Designing an antibody Fv against a Rickettsia divalent cation tolerance protein

How can an antibody grip a surface where acidic side chains lie among aliphatic and aromatic ones? Covering hydrophobic groups releases water, but burying a charge without a partner is costly. This site on the periplasmic divalent cation tolerance protein of Rickettsia spreads that problem across helices, strands and loops. All structures and outcomes here are computed predictions, with no experimental measurement behind them.

The target sequence: MKHSDTKNNLQEINESVSRSAVHTKIHEHPKIYKDNIENFLSSSSIKDYCLILTTTNDLQIAEKIASILLELNFAACIQMDNIKSYYRWNNKIIEDNEYRLIIKTKSYNYNAIEHKILEMHNYALPQIIKINIDYGYQQYLKWIDQNSK

The starting Fv: VH: DVQLQESGPSLVKPSQTLSLTCSVTGDSFTGGERSWIRKFPGNRLEYMGYVDHSGDTSYNPSLKSRISITRDTSKNQYYLDLNSVTTEDTATYYCANLGLGYWGQGTLVTVSA VL: DIVLTQSPATLSVTPGNSVSLSCRASQSVNVLLHWYQQKSHESPRLLIKAAKVRMSGIPSRFSGSGSGTDFTLSINSVETEDFGMYFCQQVFQEPTTFGGGTKLEIK

Computed backbone of the complex, before any changes:
Amino acid sequence: MKHSDTKNNLQEINESVSRSAVHTKIHEHPKIYKDNIENFLSSSSIKDYCLILTTTNDLQIAEKIASILLELNFAACIQMDNIKSYYRWNNKIIEDNEYRLIIKTKSYNYNAIEHKILEMHNYALPQIIKINIDYGYQQYLKWIDQNSK
Amino acid sequence: DVQLQESGPSLVKPSQTLSLTCSVTGDSFTGGERSWIRKFPGNRLEYMGYVDHSGDTSYNPSLKSRISITRDTSKNQYYLDLNSVTTEDTATYYCANLGLGYWGQGTLVTVSA
Amino acid sequence: DIVLTQSPATLSVTPGNSVSLSCRASQSVNVLLHWYQQKSHESPRLLIKAAKVRMSGIPSRFSGSGSGTDFTLSINSVETEDFGMYFCQQVFQEPTTFGGGTKLEIK
């Protein structure tokens, strides 16, 4: 048994981005922007946004996980890339080609996403890892809010 | 809907090769692991082995010298060959995708003179 | 190979009552244990994977618990459709192995 070797209103954002005002505003007021970031990062107890990583060697499973999580509105965006993985399994070093999903969502969706991945994944012990987003482009983070549960 | 269907002979003579086919429908998977499992009289289940999306195989050591699992991705089929069978190989044979929990209906193969 | 011992071999129950089925592993399998149901003339049906994760479409009266060597499948308020064989499977170490089964039958 192998452990290796298993997404609006972008229109408002696009109109804002297609106008140079967003970039000009950031450049013109760096101190205000910095202070807002520090207030945003002050120790409120919960990180609001995260990436969730999972991998599988089966493209159709990767696509099904991405599709289902987006249909259930558990994630705003899911990116997929091809990776090469090296790991130890049954006292052997395994080299494997895998598909990695990068799931962009709100942090409190983690448990629901983990459960869904476990249901659909073809590995008995899949990688499911949460990485907190400390800060980011605020309009994009707001878009995650608007496009996930 | 995903369906797996076993096919092949229901009677095989001792010392011959048992050959079965698993046909997968309702799902065009070219990847993933495709397993064979058998259930003996008395309800004992034995995992036999798999072939994966790259064509790599893994076999139960108890069968390693006698078993071969292969696939034809263009037909969405995979195959079991078990050499040199004896009456102790009489069982219901299932094809399955164990990671996803999909099983065929099973086919009884009797090994008898 | 890791041996899975299921007990009892047969469990008789009146519908509406609750039951627990036991699976014990000869060595730790972490949480990497699955539960299957198999009714007469049917293929096995995956109920619970990784000790506790109920598969989609499985009624909430089924639940799994345990880790390491001792695992339990619980059926709260058994229904007539639940009678049949139940198997556990460890997926921690190759080769994957199955328990000998518990027959759940009407009392």
């Amino acid at each position: 048994m192998k452990h290796s070797d298993t997404k609006n209103n972008l229109q408002e954002i696009n109109e804002s981005v297609s106008r140079s005002a967003v970039h000009t505003k950031i450049h013109e007021h760096p101190k205000i922007y910095k202070d807002n970031i520090e207030n945003f990062l002050s120790s409120s107890s919960i990180k609001d946004y995260c990436l969730i990583l999972t991998t599988t060697n089966d493209l159709q499973i990767a696509e099904k996980i991405a599709s289902i999580l987006l249909e259930l509105n558990f994630a705003a965006c899911i990116q997929m890339d091809n990776i090469k993985s090296y790991y130890r399994w049954n006292n052997k070093i395994i080299e494997d080609n895998e598909y990695r999903l990068i799931i962009k969502t709100k942090s409190y969706n983690y448990n629901a996403i983990e459960h869904k991945i476990l249901e659909m994944h073809n590995y008995a012990l899949p990688q499911i890892i949460k990485i907190n987003i400390d800060y980011g482009y605020q309009q994009y983070l707001k878009w995650i809010d608007q496009n996930s549960k | 809907d995903v369906q797996l269907q076993e096919s092949g002979p229901s009677l095989v003579k001792p010392s011959q090769t048992l050959s079965l086919t698993c046909s997968v429908t309702g799902d065009s998977f070219t990847g993933g692991e495709r397993s064979w499992i058998r259930k003996f009289p008395g309800n004992r289940l034995e995992y036999m082995g798999y072939v994966d999306h790259s064509g790599d195989t893994s076999y139960n050591p108890s069968l390693k010298s006698r078993i071969s699992i292969t696939r034809d991705t263009s037909k969405n089929q995979y195959y079991l060959d078990l050499n040199s069978v004896t009456t102790e190989d009489t069982a219901t044979y299932y094809c399955a995708n164990l990671g996803l929990g999909y099983w065929g209906q099973g086919t009884l193969v009797t090994v008898s003179a | 190979d890791i041996v899975l011992t299921q007990s009892p071999a047969t469990l008789s129950v009146t519908p509406g009552n609750s039951v627990s089925l036991s699976c014990r592993a000869s060595q730790s399998v972490n949480v990497l244990l699955h539960w299957y149901q198999q009714k007469s003339h049917e293929s096995p049906r995956l109920l619970i994977k990784a000790a506790k994760v109920r598969m989609s479409g499985i009624p909430s009266r089924f639940s799994g618990s345990g880790s390491g060597t001792d695992f339990t499948l619980s059926i709260n308020s058994v229904e007539t459709e639940d009678f049949g064989m139940y198997f556990c499977q460890q997926v921690f170490q190759e080769p994957t192995t199955f328990g000998g089964g518990t027959k759940l039958e009407i009392k």

Numbering runs sequentially along each chain. Binder residues are marked VH or VL, and unmarked residues belong to the target. Each design modifies the baseline, the best design so far. Our first baseline is the starting Fv, which the model cannot place confidently on the target.

1. We begin with VL Ser56Thr in CDR-L2, and the predicted effect is neutral. Threonine keeps the hydroxyl and adds a methyl group, but neither version has a reliable pose to interpret. The baseline stays.

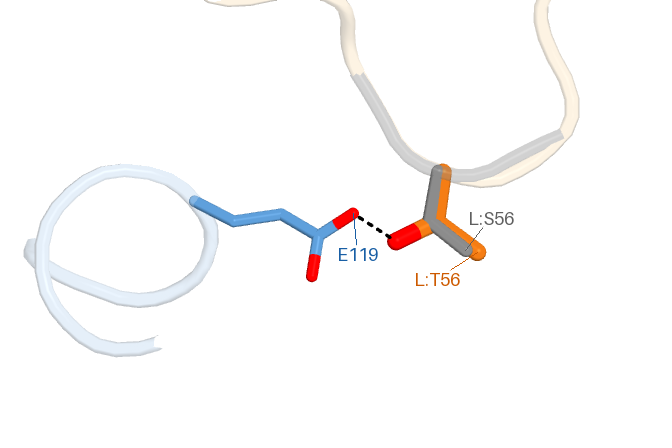
VL Ser56Thr near target Glu119, with the old binder laid onto the new pose, the old side chain gray, the new one orange and the target blue. Here and below, any dashes link polar atoms that lie close in one sampled model; only those that persist from model to model count as bonds in the text.

2. VH Gly32Gln in CDR-H1 comes with VL Lys52Tyr in CDR-L2, and the pair is computed to be favorable. A credible pose emerges: the glutamine hydrogen-bonds to Asp58 and rests against Asn122, while the tyrosine grazes Glu114 and His115. An amide plausibly offers the acid a partner that glycine cannot, although the replacements are not tested separately. Both carry forward.

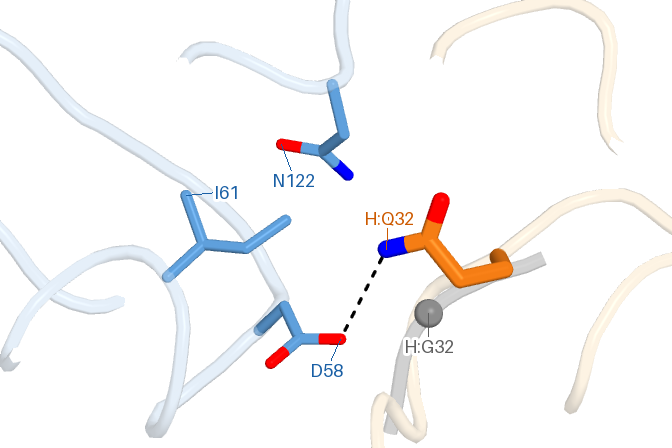
VH Gly32Gln with target Asp58, Ile61 and Asn122.

3. With VH Tyr50Phe in CDR-H2 and VL Leu32Asp in CDR-L1, the Fv is far less likely to bind, by the model. In the baseline, the tyrosine brushes Trp89 and the leucine brushes Ala124 and Leu125; now the pose is uncertain. A carboxylate beside that nonpolar patch may be costly, as may the missing hydroxyl. Neither replacement is kept.

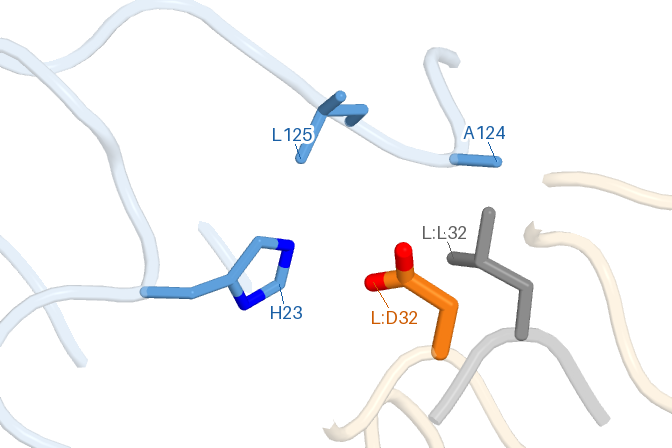
VL Leu32Asp with target His23, Ala124 and Leu125.

4. VH Leu100Ile in CDR-H3 and VL Val91Thr in CDR-L3 are together expected to hurt. The original leucine lies against Ile61 and Asn122, and the valine against Ala124, whereas the new design cannot be placed reliably. Altered branching or added polarity could disturb this packing. The baseline stands.

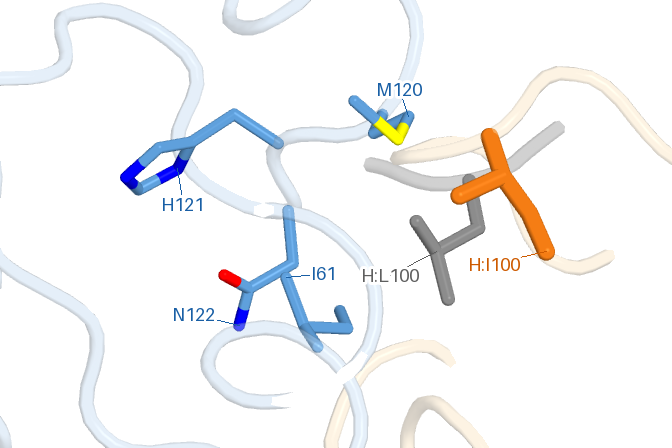
VH Leu100Ile with target Ile61, Met120, His121 and Asn122.

5. Next comes VH Ser54Arg alone, in CDR-H2, and the predicted effect is positive. Serine has no lasting contact, but the long, cationic arginine forms a salt bridge with Asp96 and a hydrogen bond to the Glu95 backbone. The pose shifts, and VH His53 gains hydrogen bonds to Asn57 and Asp96, so some benefit may be indirect. Arginine joins the baseline.

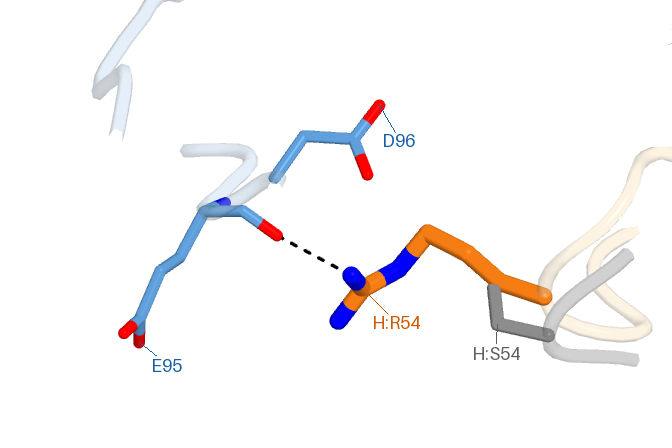
VH Ser54Arg with target Glu95 and Asp96.

6. VH Gln32Gly and VH Arg54Ser restore two starting residues, giving a design that is inferior by the score. The hydrogen bond to Asp58 gives way to glancing contacts, and the bonds to Glu95 and Asp96 vanish. As the pose moves, VH His53 also loses its bond to Asp96. These polar losses probably explain the result, and we retain glutamine and arginine.

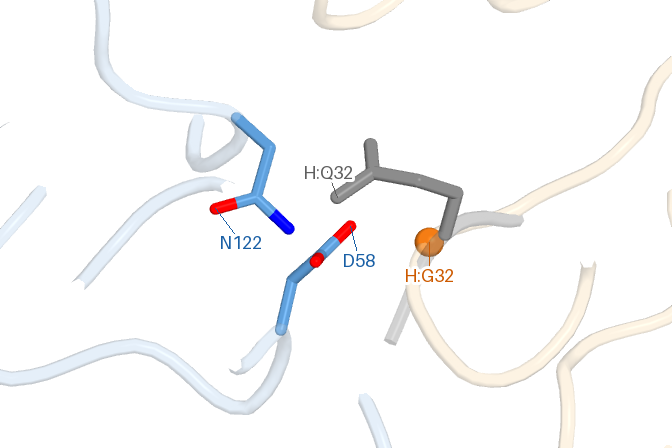
VH Gln32Gly near target Asp58 and Asn122, with the old binder overlaid on the new pose.

7. Combining VH Gly99Asn in CDR-H3 with VL Glu94Leu in CDR-L3 is expected to help. Where glycine only skims His121 and Asn122, asparagine sits against Ala124. Leucine gives up the glutamate's hydrogen bond to Asn90 but still meets Trp89, whose ring may prefer a nonpolar neighbor. Either change could be responsible, and both are adopted.

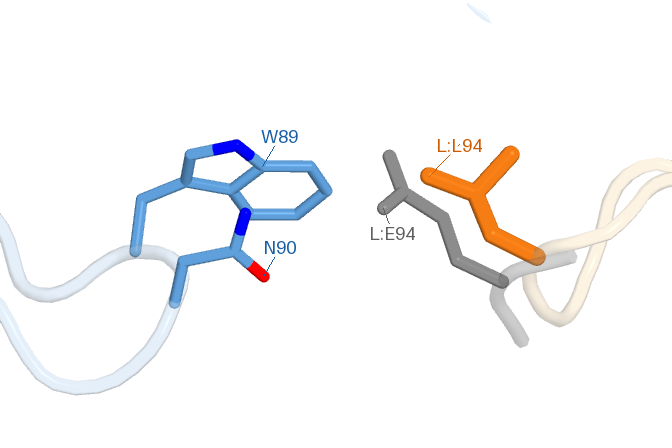
VL Glu94Leu with target Trp89 and Asn90.

8. VL Leu33Phe in CDR-L1 is about level with the baseline by the score. Neither side chain engages the target steadily. VL Lys49 gains packing against Leu118, with no evident benefit, so leucine stays.

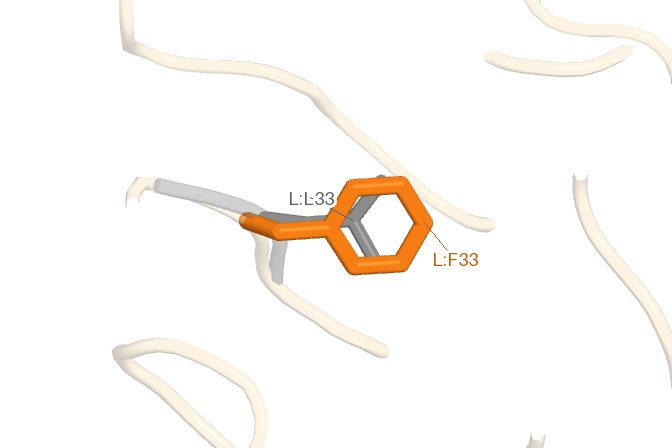
VL Leu33Phe, with the old binder overlaid on the new pose and no target residue close enough to draw.

9. VH Tyr50Asp, VH Arg54Leu and VH Leu100Ile are jointly computed to be unfavorable. The tyrosine's light touch on Trp89 disappears, as do the arginine's contacts, by now only marginal, with Tyr87, Ile94 and Asp96. Isoleucine keeps Asn122 but loses Ile61, and VL Lys49 loses a hydrogen bond to the Glu119 backbone. We cannot apportion the blame, and all three are dropped.

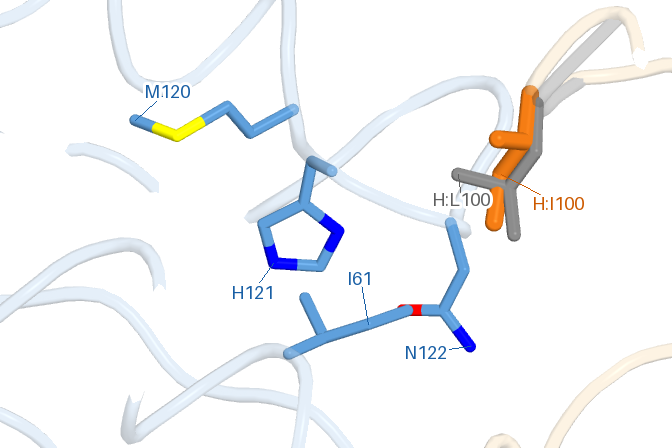
VH Leu100Ile among target Ile61, Met120, His121 and Asn122.

10. VH Gly31Lys in CDR-H1 and VL Val31Thr in CDR-L1 make the Fv more likely to bind, by the model. Lysine preserves glycine's backbone hydrogen bond to Asn57 and adds packing against Asp58, where its positive charge may be welcome. The VL position makes no steady contact either way. Elsewhere, VH Gln32 gains a hydrogen bond to Asn122, VH Arg54 settles against Ile94 and VH Asn99 against Tyr123, while VH His53 loses its bond to Asn57. This becomes the baseline.

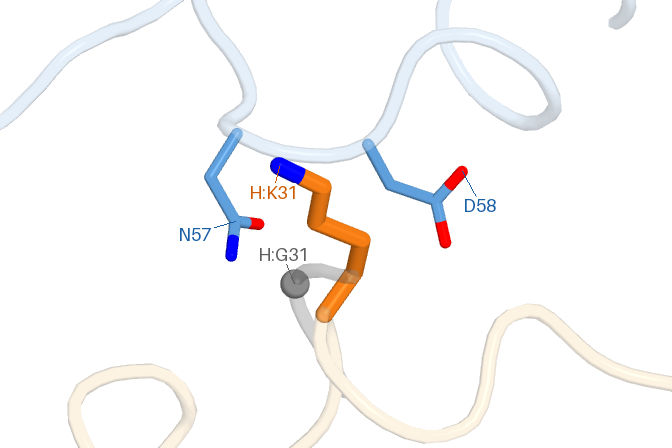
VH Gly31Lys with target Asn57 and Asp58.

11. For VH Ser28Thr in CDR-H1 with VL Val53Tyr in CDR-L2, the predicted effect is strongly negative. Threonine bonds to Gln60 through its backbone, replacing serine's side-chain bond. Tyrosine keeps valine's contacts with His115 and Leu118, but trades Glu119 for packing and a hydrogen bond at Glu114. Although other contacts form, VL Tyr52 loses its hold on Glu114 and His115, and VH Arg54 leaves Ile94. Perhaps the bulky ring displaces its neighbor. Both replacements are discarded.

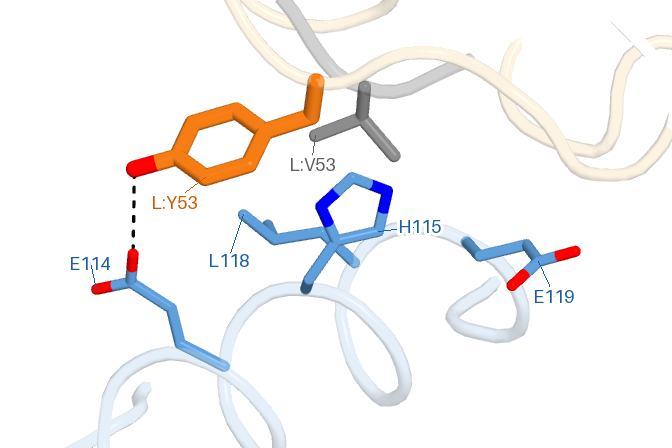
VL Val53Tyr with target Glu114, His115, Leu118 and Glu119.

12. The design carrying VH Ser28Gly and VH Arg54Asn is inferior by the score. Glycine can bond to Gln60 only through its backbone, the shorter asparagine loses Ile94, and VH His53 no longer rests on Asp96. Reduced reach is a plausible cause at either position. The baseline is unchanged.

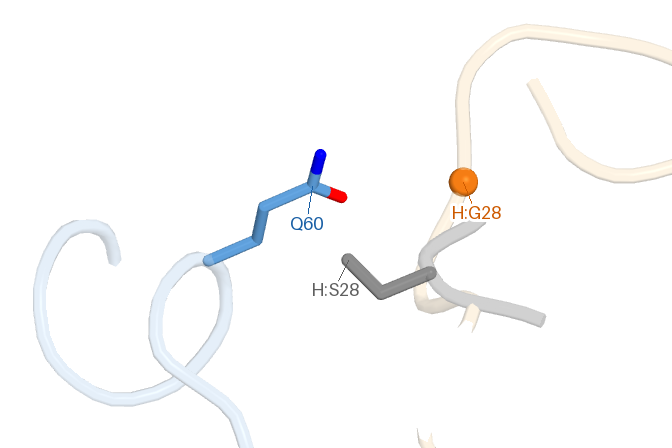
VH Ser28Gly near target Gln60, with the old binder overlaid on the new pose.

13. Pairing VH Tyr50Trp with VL Tyr52Thr is expected to hurt. The pose shifts, and tryptophan lies against Lys7, whereas the tyrosine it replaces skims Trp89 and Asn90. Threonine loses the hydrogen bond to Glu114 and scarcely reaches His115. Packing by VH His53 on Asp96 and VH Arg54 on Ile94 also goes, suggesting a widespread disturbance. Both tyrosines stay.

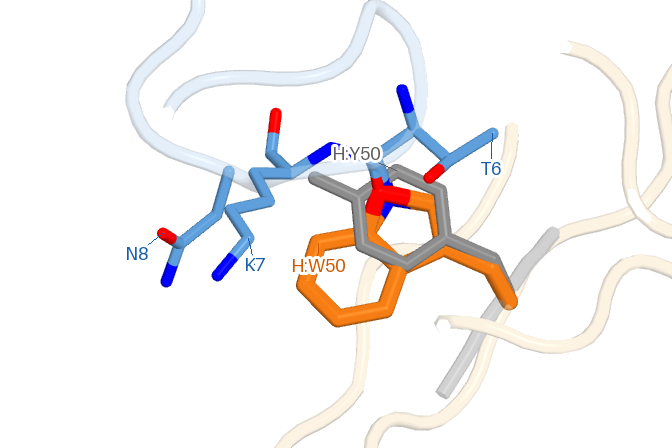
VH Tyr50Trp near target Thr6, Lys7 and Asn8, with the old binder overlaid on the new pose.

14. VL Thr96Ser in CDR-L3 is computed to make little difference. Removing the methyl group loses contact with Met1, while VL Met55 gains contact with Glu119, possibly in compensation. We keep threonine.

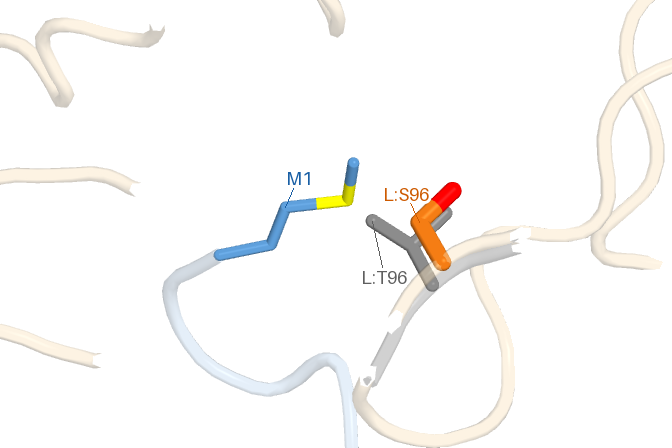
VL Thr96Ser with target Met1.

15. VH Thr30Ala in CDR-H1, VH Leu98Ile in CDR-H3 and VL Phe92Gly in CDR-L3 yield a design that is superior by the score. None of these positions touches the target consistently, before or after, so the contacts do not explain the gain. All three are kept.

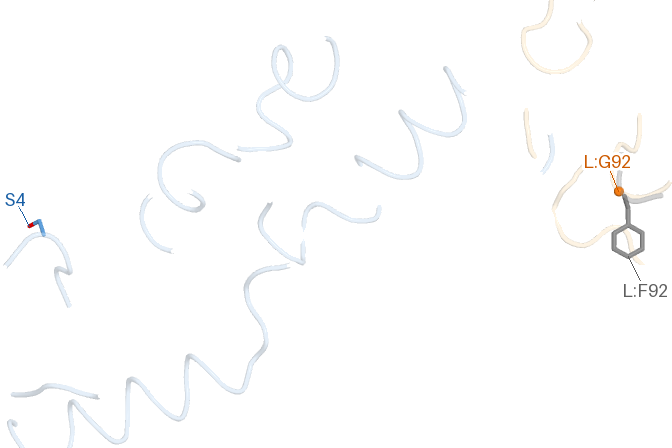
VL Phe92Gly with target Ser4.

Design 15 is the best overall. Its interface is confidently modelled, and it is predicted to be far more likely to bind than the starting Fv.

Its sequence: VH: DVQLQESGPSLVKPSQTLSLTCSVTGDSFAKQERSWIRKFPGNRLEYMGYVDHRGDTSYNPSLKSRISITRDTSKNQYYLDLNSVTTEDTATYYCANINLGYWGQGTLVTVSA VL: DIVLTQSPATLSVTPGNSVSLSCRASQSVNTLLHWYQQKSHESPRLLIKAAYVRMSGIPSRFSGSGSGTDFTLSINSVETEDFGMYFCQQVGQLPTTFGGGTKLEIK

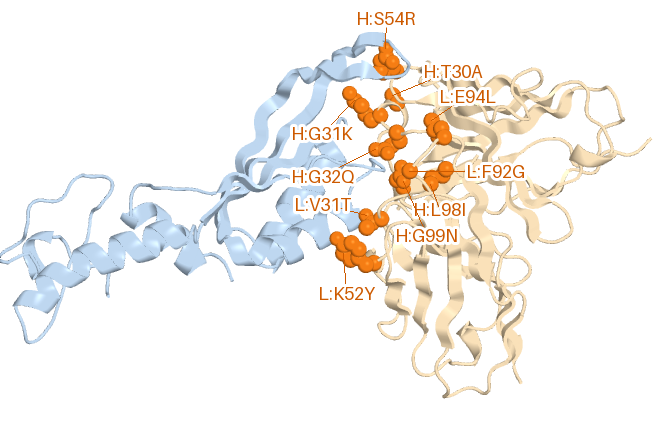
The whole final complex, with the target pale blue, the binder pale orange and side chains that differ from the start as orange spheres.

So what does this target want? The predictions favor polar partners for Asn57, Asp58 and Gln60: the small hydroxyl of VH Ser28, the backbone and long cationic side chain of VH Lys31, and the amide of VH Gln32, which bridges Asp58 and Asn122. Along the strand, they favor VH His53 bonding to Asp96 and VH Arg54 reaching Ile94. That arginine is the only replacement computed to help on its own, although its initial salt bridge does not persist.

Over the loop from Asn122 to Ala124, the predictions favor close packing by VH Asn99 and the aliphatic VH Leu100 and VL Val91. At the adjoining helix, they favor the ring and hydroxyl of VL Tyr52 at His115 and Glu114, with compact VL Val53 beside it. VL Lys49 bonds to the backbone of Leu118 and His121, and the backbone of VL Ser56 bonds to Glu119.

The cautions are less certain, because they come from combined replacements. The predictions disfavor an acid in place of VL Leu32, a large ring in place of VL Val53, isoleucine for VH Leu100, replacing VH Tyr50, and shortening VH Gln32, VH Arg54 or VL Tyr52.